# Shaping a minibinder against a plant leucine-rich repeat protein

The target is a disease resistance R13L4/SHOC-2-like LRR domain-containing protein from Oryzeae, possibly a single domain of it: MDELQVRPPRLHLSILELGRLQRVEAQDLDMLARLPELRVLHLEIRNEIFPWTVDGGGLFPKLRTCWMINVPLKFLPGAMPMLRKLHFTVRPSIDGAASDVGLENLPLLNDVLVTLDWEGAMSRQVEEARATLRRQMDAHPNRPAIRLFVC

The starting binder has 90 residues: PPPPPSELDRLLARLFRGLFSADSPPSVVIVITLDEDADDDDDDDLRRWVEEIRREAERQAGPNGFYVHLQFVDPNGKPLADSFRFRFTP

This is the structural model for those sequences.
Amino acid sequence: MDELQVRPPRLHLSILELGRLQRVEAQDLDMLARLPELRVLHLEIRNEIFPWTVDGGGLFPKLRTCWMINVPLKFLPGAMPMLRKLHFTVRPSIDGAASDVGLENLPLLNDVLVTLDWEGAMSRQVEEARATLRRQMDAHPNRPAIRLFVC
Amino acid sequence: PPPPPSELDRLLARLFRGLFSADSPPSVVIVITLDEDADDDDDDDLRRWVEEIRREAERQAGPNGFYVHLQFVDPNGKPLADSFRFRFTP
């Protein structure tokens, strides 16, 4: 890999879809977030889950579609300014009602698919998470379509 | 500005090492957009880069193999003539 090119890069990673990842470090996600032309990202983390807060420091500047399975996400203002489609996981037994995810901070959000992971959750926790997510989407200026899959 | 090729190469190698599949080969889709001013003289450099990705996927292939779909597009998203699919078996 290190000997592939000497000249300045003319190659821009625009779509990356990975199968299940056993090992991912925060620095790898940070490098992905700084790719200037990345438009589609699909990651599924198999084992350990660490929450990730996406801030407004120029991260994912052109990302339009994001599927992050088993990565709890939180979005600060300015995060993912071009994002239209989002698929992510909520685990009510651990993450609670998802009230601080920050979906209102995604200005172009159009479609949301949420995987609700029931494991260890009481029915009240699942219904509270569902209601909170619907309230966030109803209040969102774009009124994005939301679909919930329970697993 | 895009990261240097060596940084992208290193990132991809680390991600390839983290891939897991119990029942089927790991599968990766990579699309690379070329700059407007890329020309035909860059084709040999692209082929070397493709071969390096191929070798890395081969190194990481397990008992079920490793599958890569690698495609190059222009800035408008139009596919260039070549796309590459690799399947590696033990």

The site combines an extended strand, target Leu11 to Leu18, with its flanking loops and a helix bearing target Asp28, Met31 and Leu32. The binder's first strand pairs with the target strand through backbone hydrogen bonds, while its first helix lays leucines against the target's helix and strand.

All structures here are computed, and every change in binding reflects a model's assessment of the interface, with nothing measured. Each round makes one change to the incumbent, the best design so far.

## The first helix and the loop beyond it

Round 1 changes binder serine 21 to glycine. The serine sits in the loop after the first helix and has no lasting contact with the target. Introduced into the starting design, the change produces a predicted gain in binding, and Gly21 is carried forward. The glycine makes no lasting contact either. It can adopt backbone angles that serine disfavors, which may help neighboring binder Phe20 settle against the target.

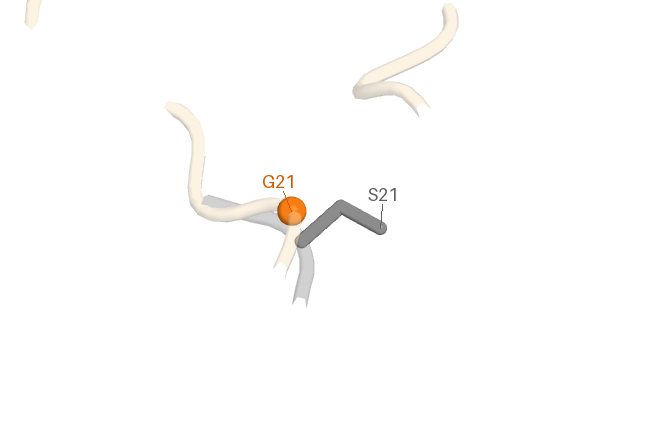
Binder serine 21 to glycine, with the old side chain gray and the new residue orange; target residues, blue in close-ups, are too distant to appear here. In every panel, a dashed line is a polar contact in that particular model; the text goes by what most predictions agree on, which may be fewer bonds.

Round 2 changes binder leucine 11 to phenylalanine. This helix leucine rests against target Asp28, Met31 and Leu32. With phenylalanine introduced, predicted affinity falls sharply. The model can no longer place the binder with confidence, which suggests that the rigid ring does not fit the space leucine fills.

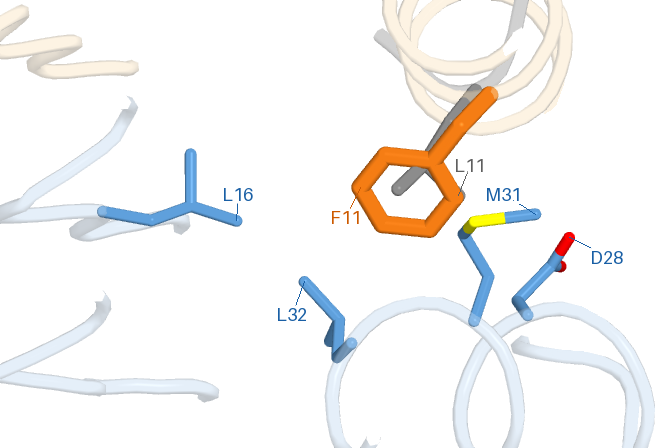
Binder leucine 11 to phenylalanine, with target Leu16, Asp28, Met31 and Leu32.

Round 3 changes binder arginine 14 to glutamate. One helical turn farther along, the arginine forms salt bridges with target Glu25 and Asp28. Introducing glutamate greatly lowers predicted affinity, and no reliable binding arrangement emerges. The likely reason is that reversing the charge turns attraction to this acidic patch into repulsion.

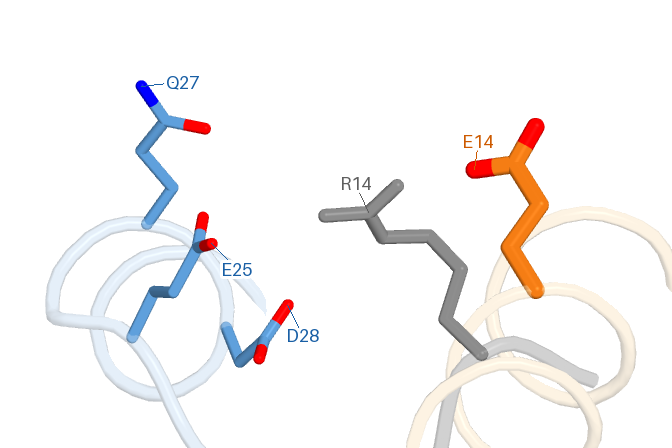
Binder arginine 14 to glutamate, with target Glu25, Gln27 and Asp28.

## The first strand and the acidic loop

Round 4 changes binder alanine 38 to isoleucine. The alanine, in the aspartate-rich loop after the first strand, only grazes target Arg10. Introduced into the incumbent, the change produces a predicted loss in binding. Ile38 finds no stable partner; elsewhere, binder Ser24 gains a hydrogen bond to target Arg20 and binder Leu19 leaves target Gly19. A bulky hydrophobic group may be ill suited to this polar loop.

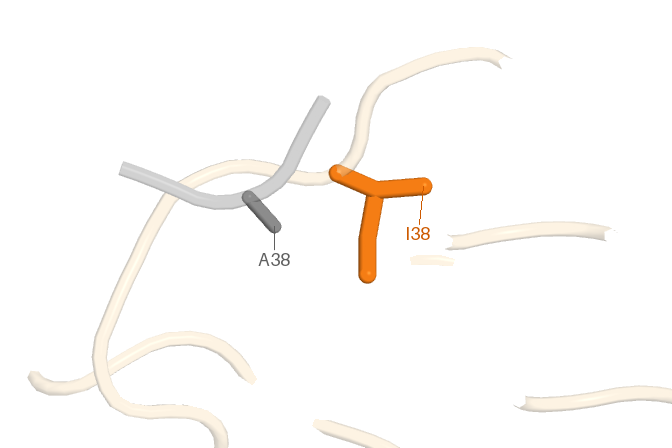
Binder alanine 38 to isoleucine, with the old binder overlaid on the new pose.

Round 5 changes binder aspartate 39 to asparagine, at a loop position with no persistent target contact. With asparagine introduced, predicted affinity holds about steady, and the incumbent keeps its aspartate. Asn39 is equally unengaged, so this particular negative charge appears to matter little.

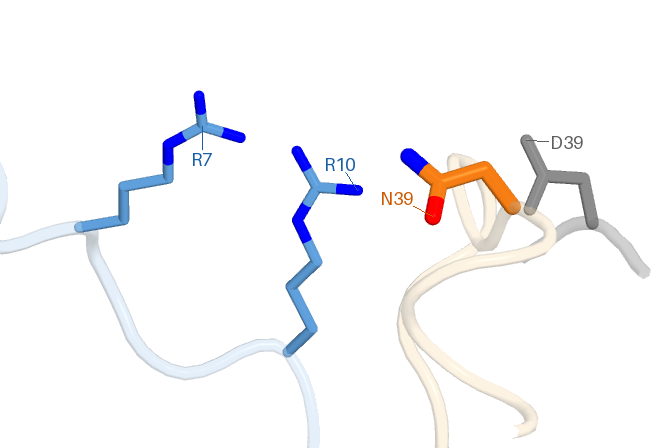
Binder aspartate 39 to asparagine, with target Arg7 and Arg10.

Round 6 changes binder isoleucine 32 to phenylalanine. This first-strand residue lies against target Leu11, His12 and Leu13. Introducing phenylalanine raises predicted affinity, and Phe32 joins Gly21 in the incumbent. The ring keeps the same partners, and binder Phe72, on the second strand, now meets target Leu11. The larger side chain probably fills out a hydrophobic cluster around the target's leucines.

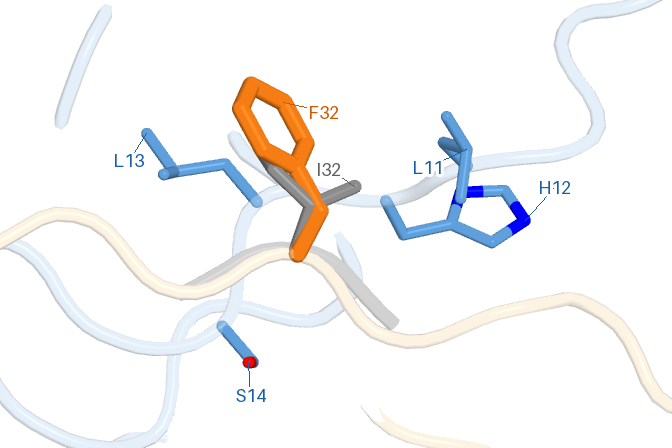
Binder isoleucine 32 to phenylalanine, with target Leu11, His12, Leu13 and Ser14.

Round 7 changes binder aspartate 35 to isoleucine. Just past the strand, the aspartate touches target Arg10 and shares a backbone hydrogen bond with it. In the incumbent, the change produces a large predicted loss in binding. Ile35 retains both interactions, but the binder shifts on the target. A negative charge near the arginine may help position this end of the strand.

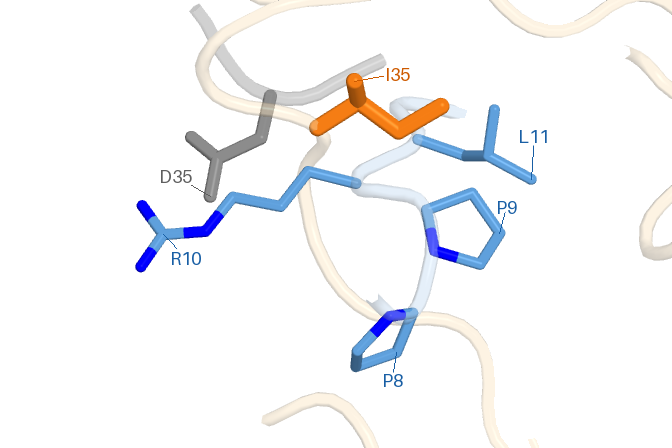
Binder aspartate 35 to isoleucine, with target Pro8 to Leu11 and the old binder overlaid on the new pose.

Round 8 changes binder serine 27 to threonine. At the strand's other end, the serine's backbone hydrogen-bonds to that of target Gly19. With threonine introduced, modelled affinity drops steeply. The bond is gone, and Thr27 merely brushes target Glu17 and Gly19. Threonine branches right beside the backbone, so its extra methyl group may hinder the close approach that pairing requires.

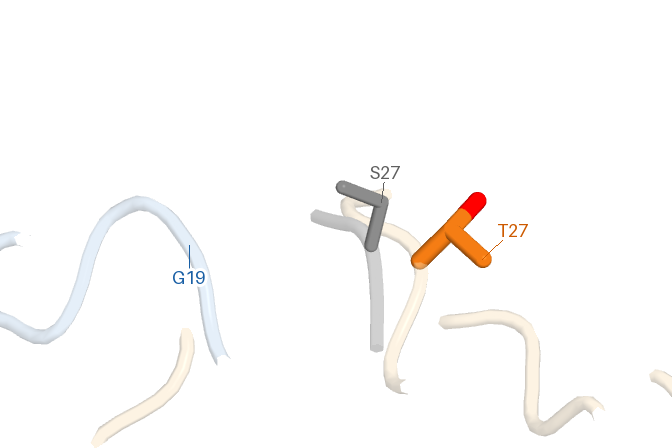
Binder serine 27 to threonine, with target Gly19.

## Around the helix and sheet

Round 9 changes binder leucine 70 to isoleucine, at a second-strand position that does not engage the target. Introducing isoleucine greatly lowers predicted affinity. Ile70 also stays clear of the target, yet binder Leu19 loses target Gly19 and binder Phe32 loses target His12, while other contacts appear. Altered packing within the binder may be spreading to the interface.

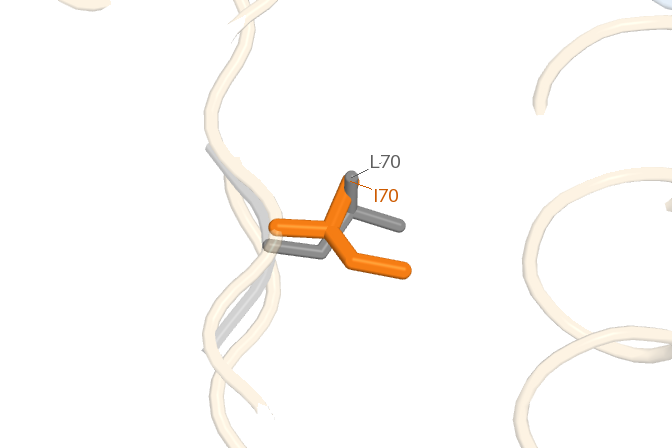
Binder leucine 70 to isoleucine, with no target residue near enough to show.

Round 10 changes binder proline 25 to alanine. The proline lies in the loop leading into the first strand, without a regular target partner. Introduced into the incumbent, alanine produces a large loss in computed binding. It has no partner either, so direct contacts do not explain the result. Proline's ring restricts the backbone and may hold this loop in a useful shape.

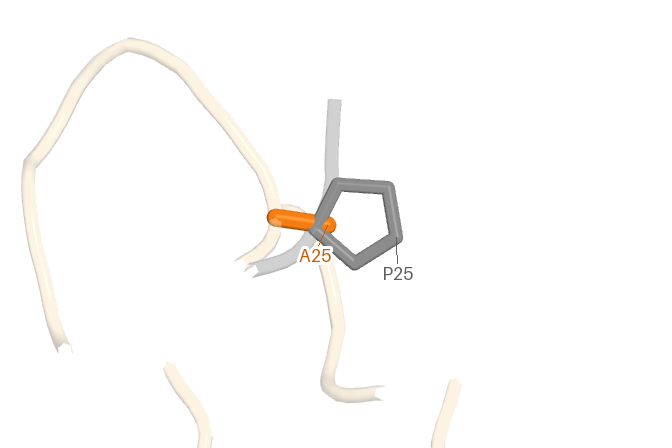
Binder proline 25 to alanine, with no target residue in range.

Round 11 changes binder leucine 11 to asparagine, returning to the helix position beside target Asp28, Met31 and Leu32. With asparagine introduced, predicted affinity falls a long way, and the binder's placement becomes uncertain. A polar amide is probably a poor match for the target's methionine and leucine. Together with round 2, this suggests that the position needs both hydrophobicity and a particular size.

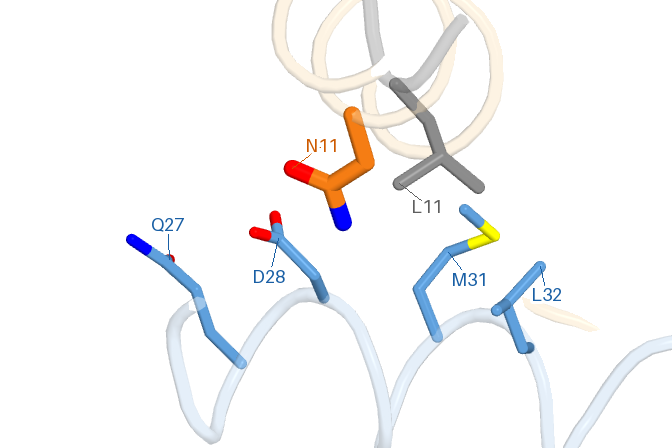
Binder leucine 11 to asparagine, with target Gln27, Asp28, Met31 and Leu32.

Round 12 changes binder aspartate 23 to proline. The aspartate, in the loop between helix and strand, has no sustained target contact. Introducing proline sharply lowers expected affinity. Pro23 skims target Arg20 and Arg46, while binder Phe20 loses its backbone hydrogen bond to target Arg20 and its packing against target Gln22. Proline seems to distort the loop here, although it is favored just two positions away.

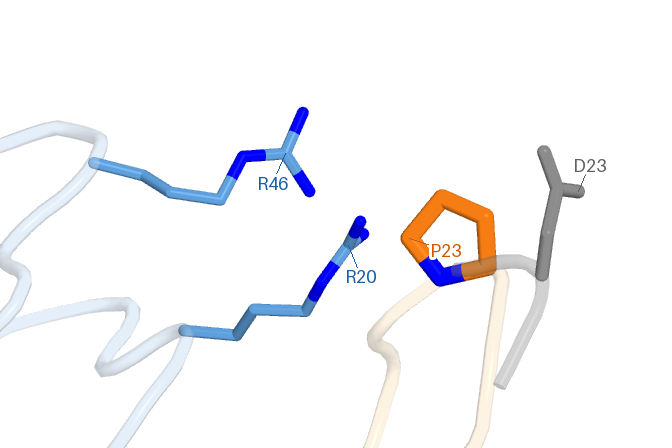
Binder aspartate 23 to proline, with target Arg20 and Arg46 and the old binder overlaid on the new pose.

Round 13 changes binder valine 28 to isoleucine. This first-strand valine sits against target Leu18. In the incumbent, the change produces a large predicted loss in binding. Ile28 still reaches that leucine, but binder Leu19 parts from target Gly19, and the binder's second helix picks up contacts with target Arg7, Pro8 and Leu11. The space may be too snug to accept another carbon without rearrangement.

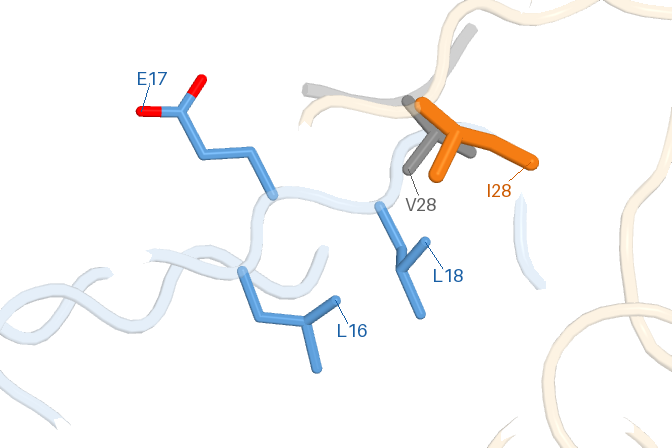
Binder valine 28 to isoleucine, with target Leu16, Glu17 and Leu18.

Round 14 changes binder leucine 15 to aspartate. From the first helix, this leucine touches target Leu18 and Leu32. With aspartate introduced, predicted affinity plunges, and the model finds no convincing way to seat the binder. Burying a charge between leucines would strip away its water with little in return, which probably explains the loss.

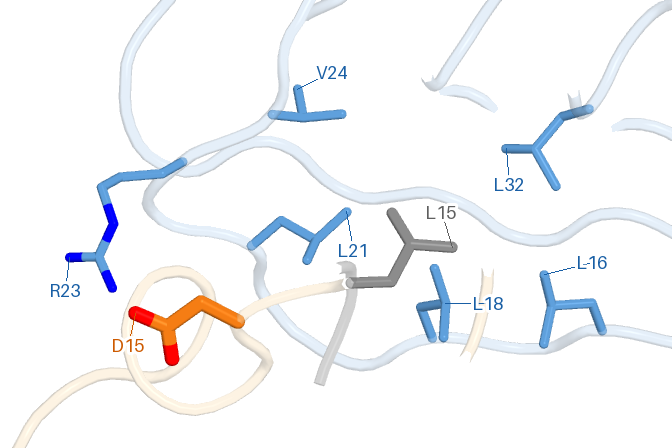
Binder leucine 15 to aspartate, overlaid on the earlier design's pose, with target residues including Leu16, Leu18, Leu21 and Leu32.

## The amino-terminal tail

Round 15 changes binder proline 1 to serine. The proline has no consistent contact with the target. Introducing serine lowers predicted affinity. Ser1 lightly touches target Arg34, and binder Trp49 meets target Leu11, but these contacts offer no clear explanation for the decline.

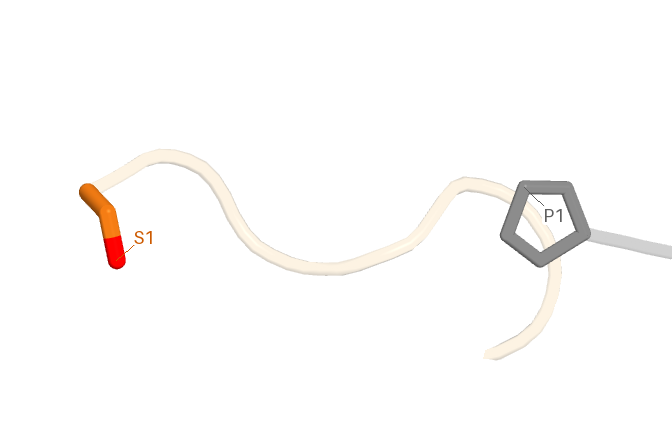
Binder proline 1 to serine, with the old binder overlaid on the new pose.

Round 16 changes binder proline 3 to arginine. This proline likewise lacks a firm target contact in the incumbent. Introduced there, arginine produces a large loss in modelled binding. It lies against target Pro9, while binder Leu8, Leu19 and Phe20 lose target Leu13, Gly19 and Arg46, respectively. The tail may gain its new contact at the expense of more valuable ones.

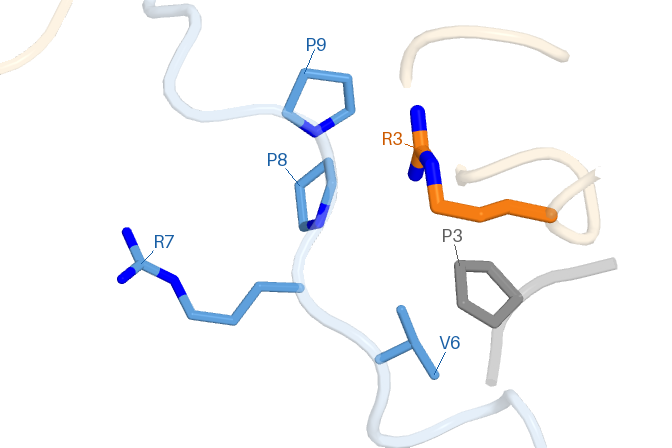
Binder proline 3 to arginine, with target Val6 to Pro9 and the old binder overlaid on the new pose.

## The middle of the paired strands

Round 17 changes binder threonine 33 to proline. The threonine pairs its backbone with target His12 and hydrogen-bonds to target Ser14. With proline introduced, predicted affinity falls steeply. Pro33 keeps neither interaction, and the binder moves on the target. Proline lacks a backbone amide hydrogen and fits poorly within a strand, so it probably disrupts the pairing.

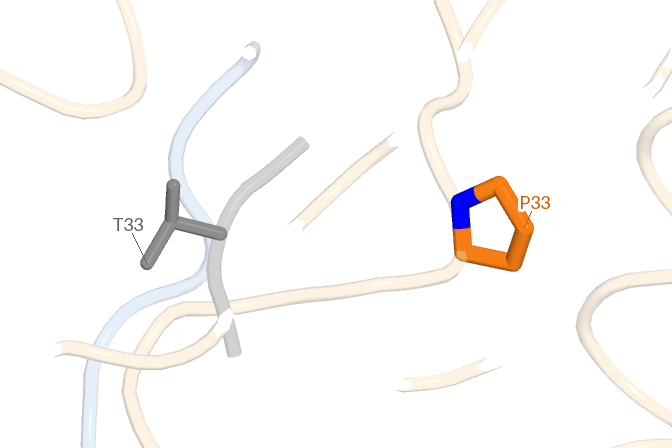
Binder threonine 33 to proline, with the old binder overlaid on the new pose.

Round 18 changes binder isoleucine 30 to leucine. The isoleucine makes only glancing contact with target Leu13, Ile15 and Leu16. Introducing leucine greatly lowers predicted affinity. Binder Leu30 now presses against target Leu13, while binder Leu8 loses that same partner. The new side chain may crowd out the helix leucine, and may also support the strand less well than isoleucine does.

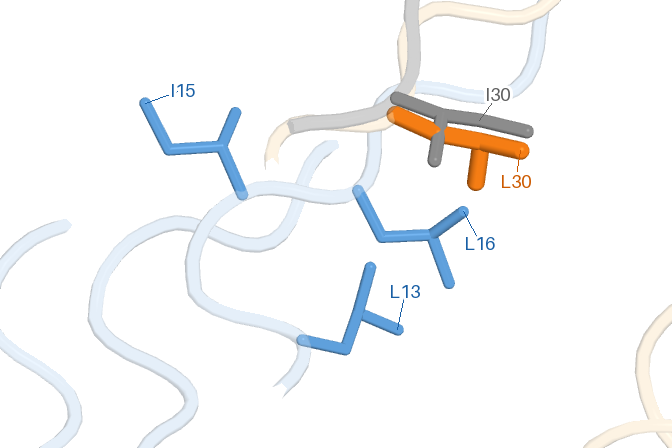
Binder isoleucine 30 to leucine, with target Leu13, Ile15 and Leu16.

## The interface as a whole

The best design is the incumbent from round 6, which combines serine 21 to glycine with isoleucine 32 to phenylalanine. It is predicted to bind far better than the starting design, and its interface is modelled with confidence.

Its sequence is: PPPPPSELDRLLARLFRGLFGADSPPSVVIVFTLDEDADDDDDDDLRRWVEEIRREAERQAGPNGFYVHLQFVDPNGKPLADSFRFRFTP

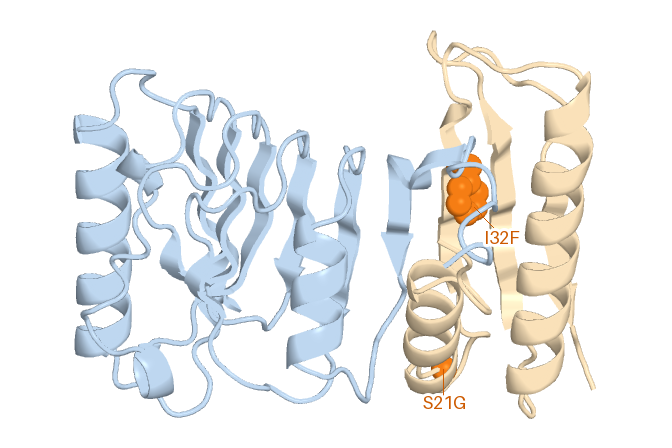
The final complex, with the target pale blue, the binder pale orange and the changed binder residues Gly21 and Phe32 as orange spheres.

The predictions favor a binder whose backbone pairs along the target from Arg10 to Gly19, through binder positions 27, 29, 31, 33 and 35. Among the side chains compared, they prefer a small serine at 27, a hydrogen-bonding threonine at 33 and an acidic aspartate at 35. Between these, binder position 32 benefits from an aromatic ring beside target Leu11 and Leu13, whereas Val28 and Ile30 are favored even over close relatives.

On the binder's helix, the predictions favor leucines at 11 and 15 against the target's hydrophobic surface, and a positive arginine at 14 facing target Asp28. In the following loop they favor flexible Gly21 and rigid Pro25, perhaps because these help position binder Leu19 and Phe20.

The changes to avoid, on this computed evidence, are bulky or polar replacements at binder position 11, negative charges at 14 or 15, isoleucine at 35 or 38, and proline at 23 or 33. Binder Pro1, Pro3 and Leu70 are also best retained, since a residue with no lasting target contact can still matter to predicted binding.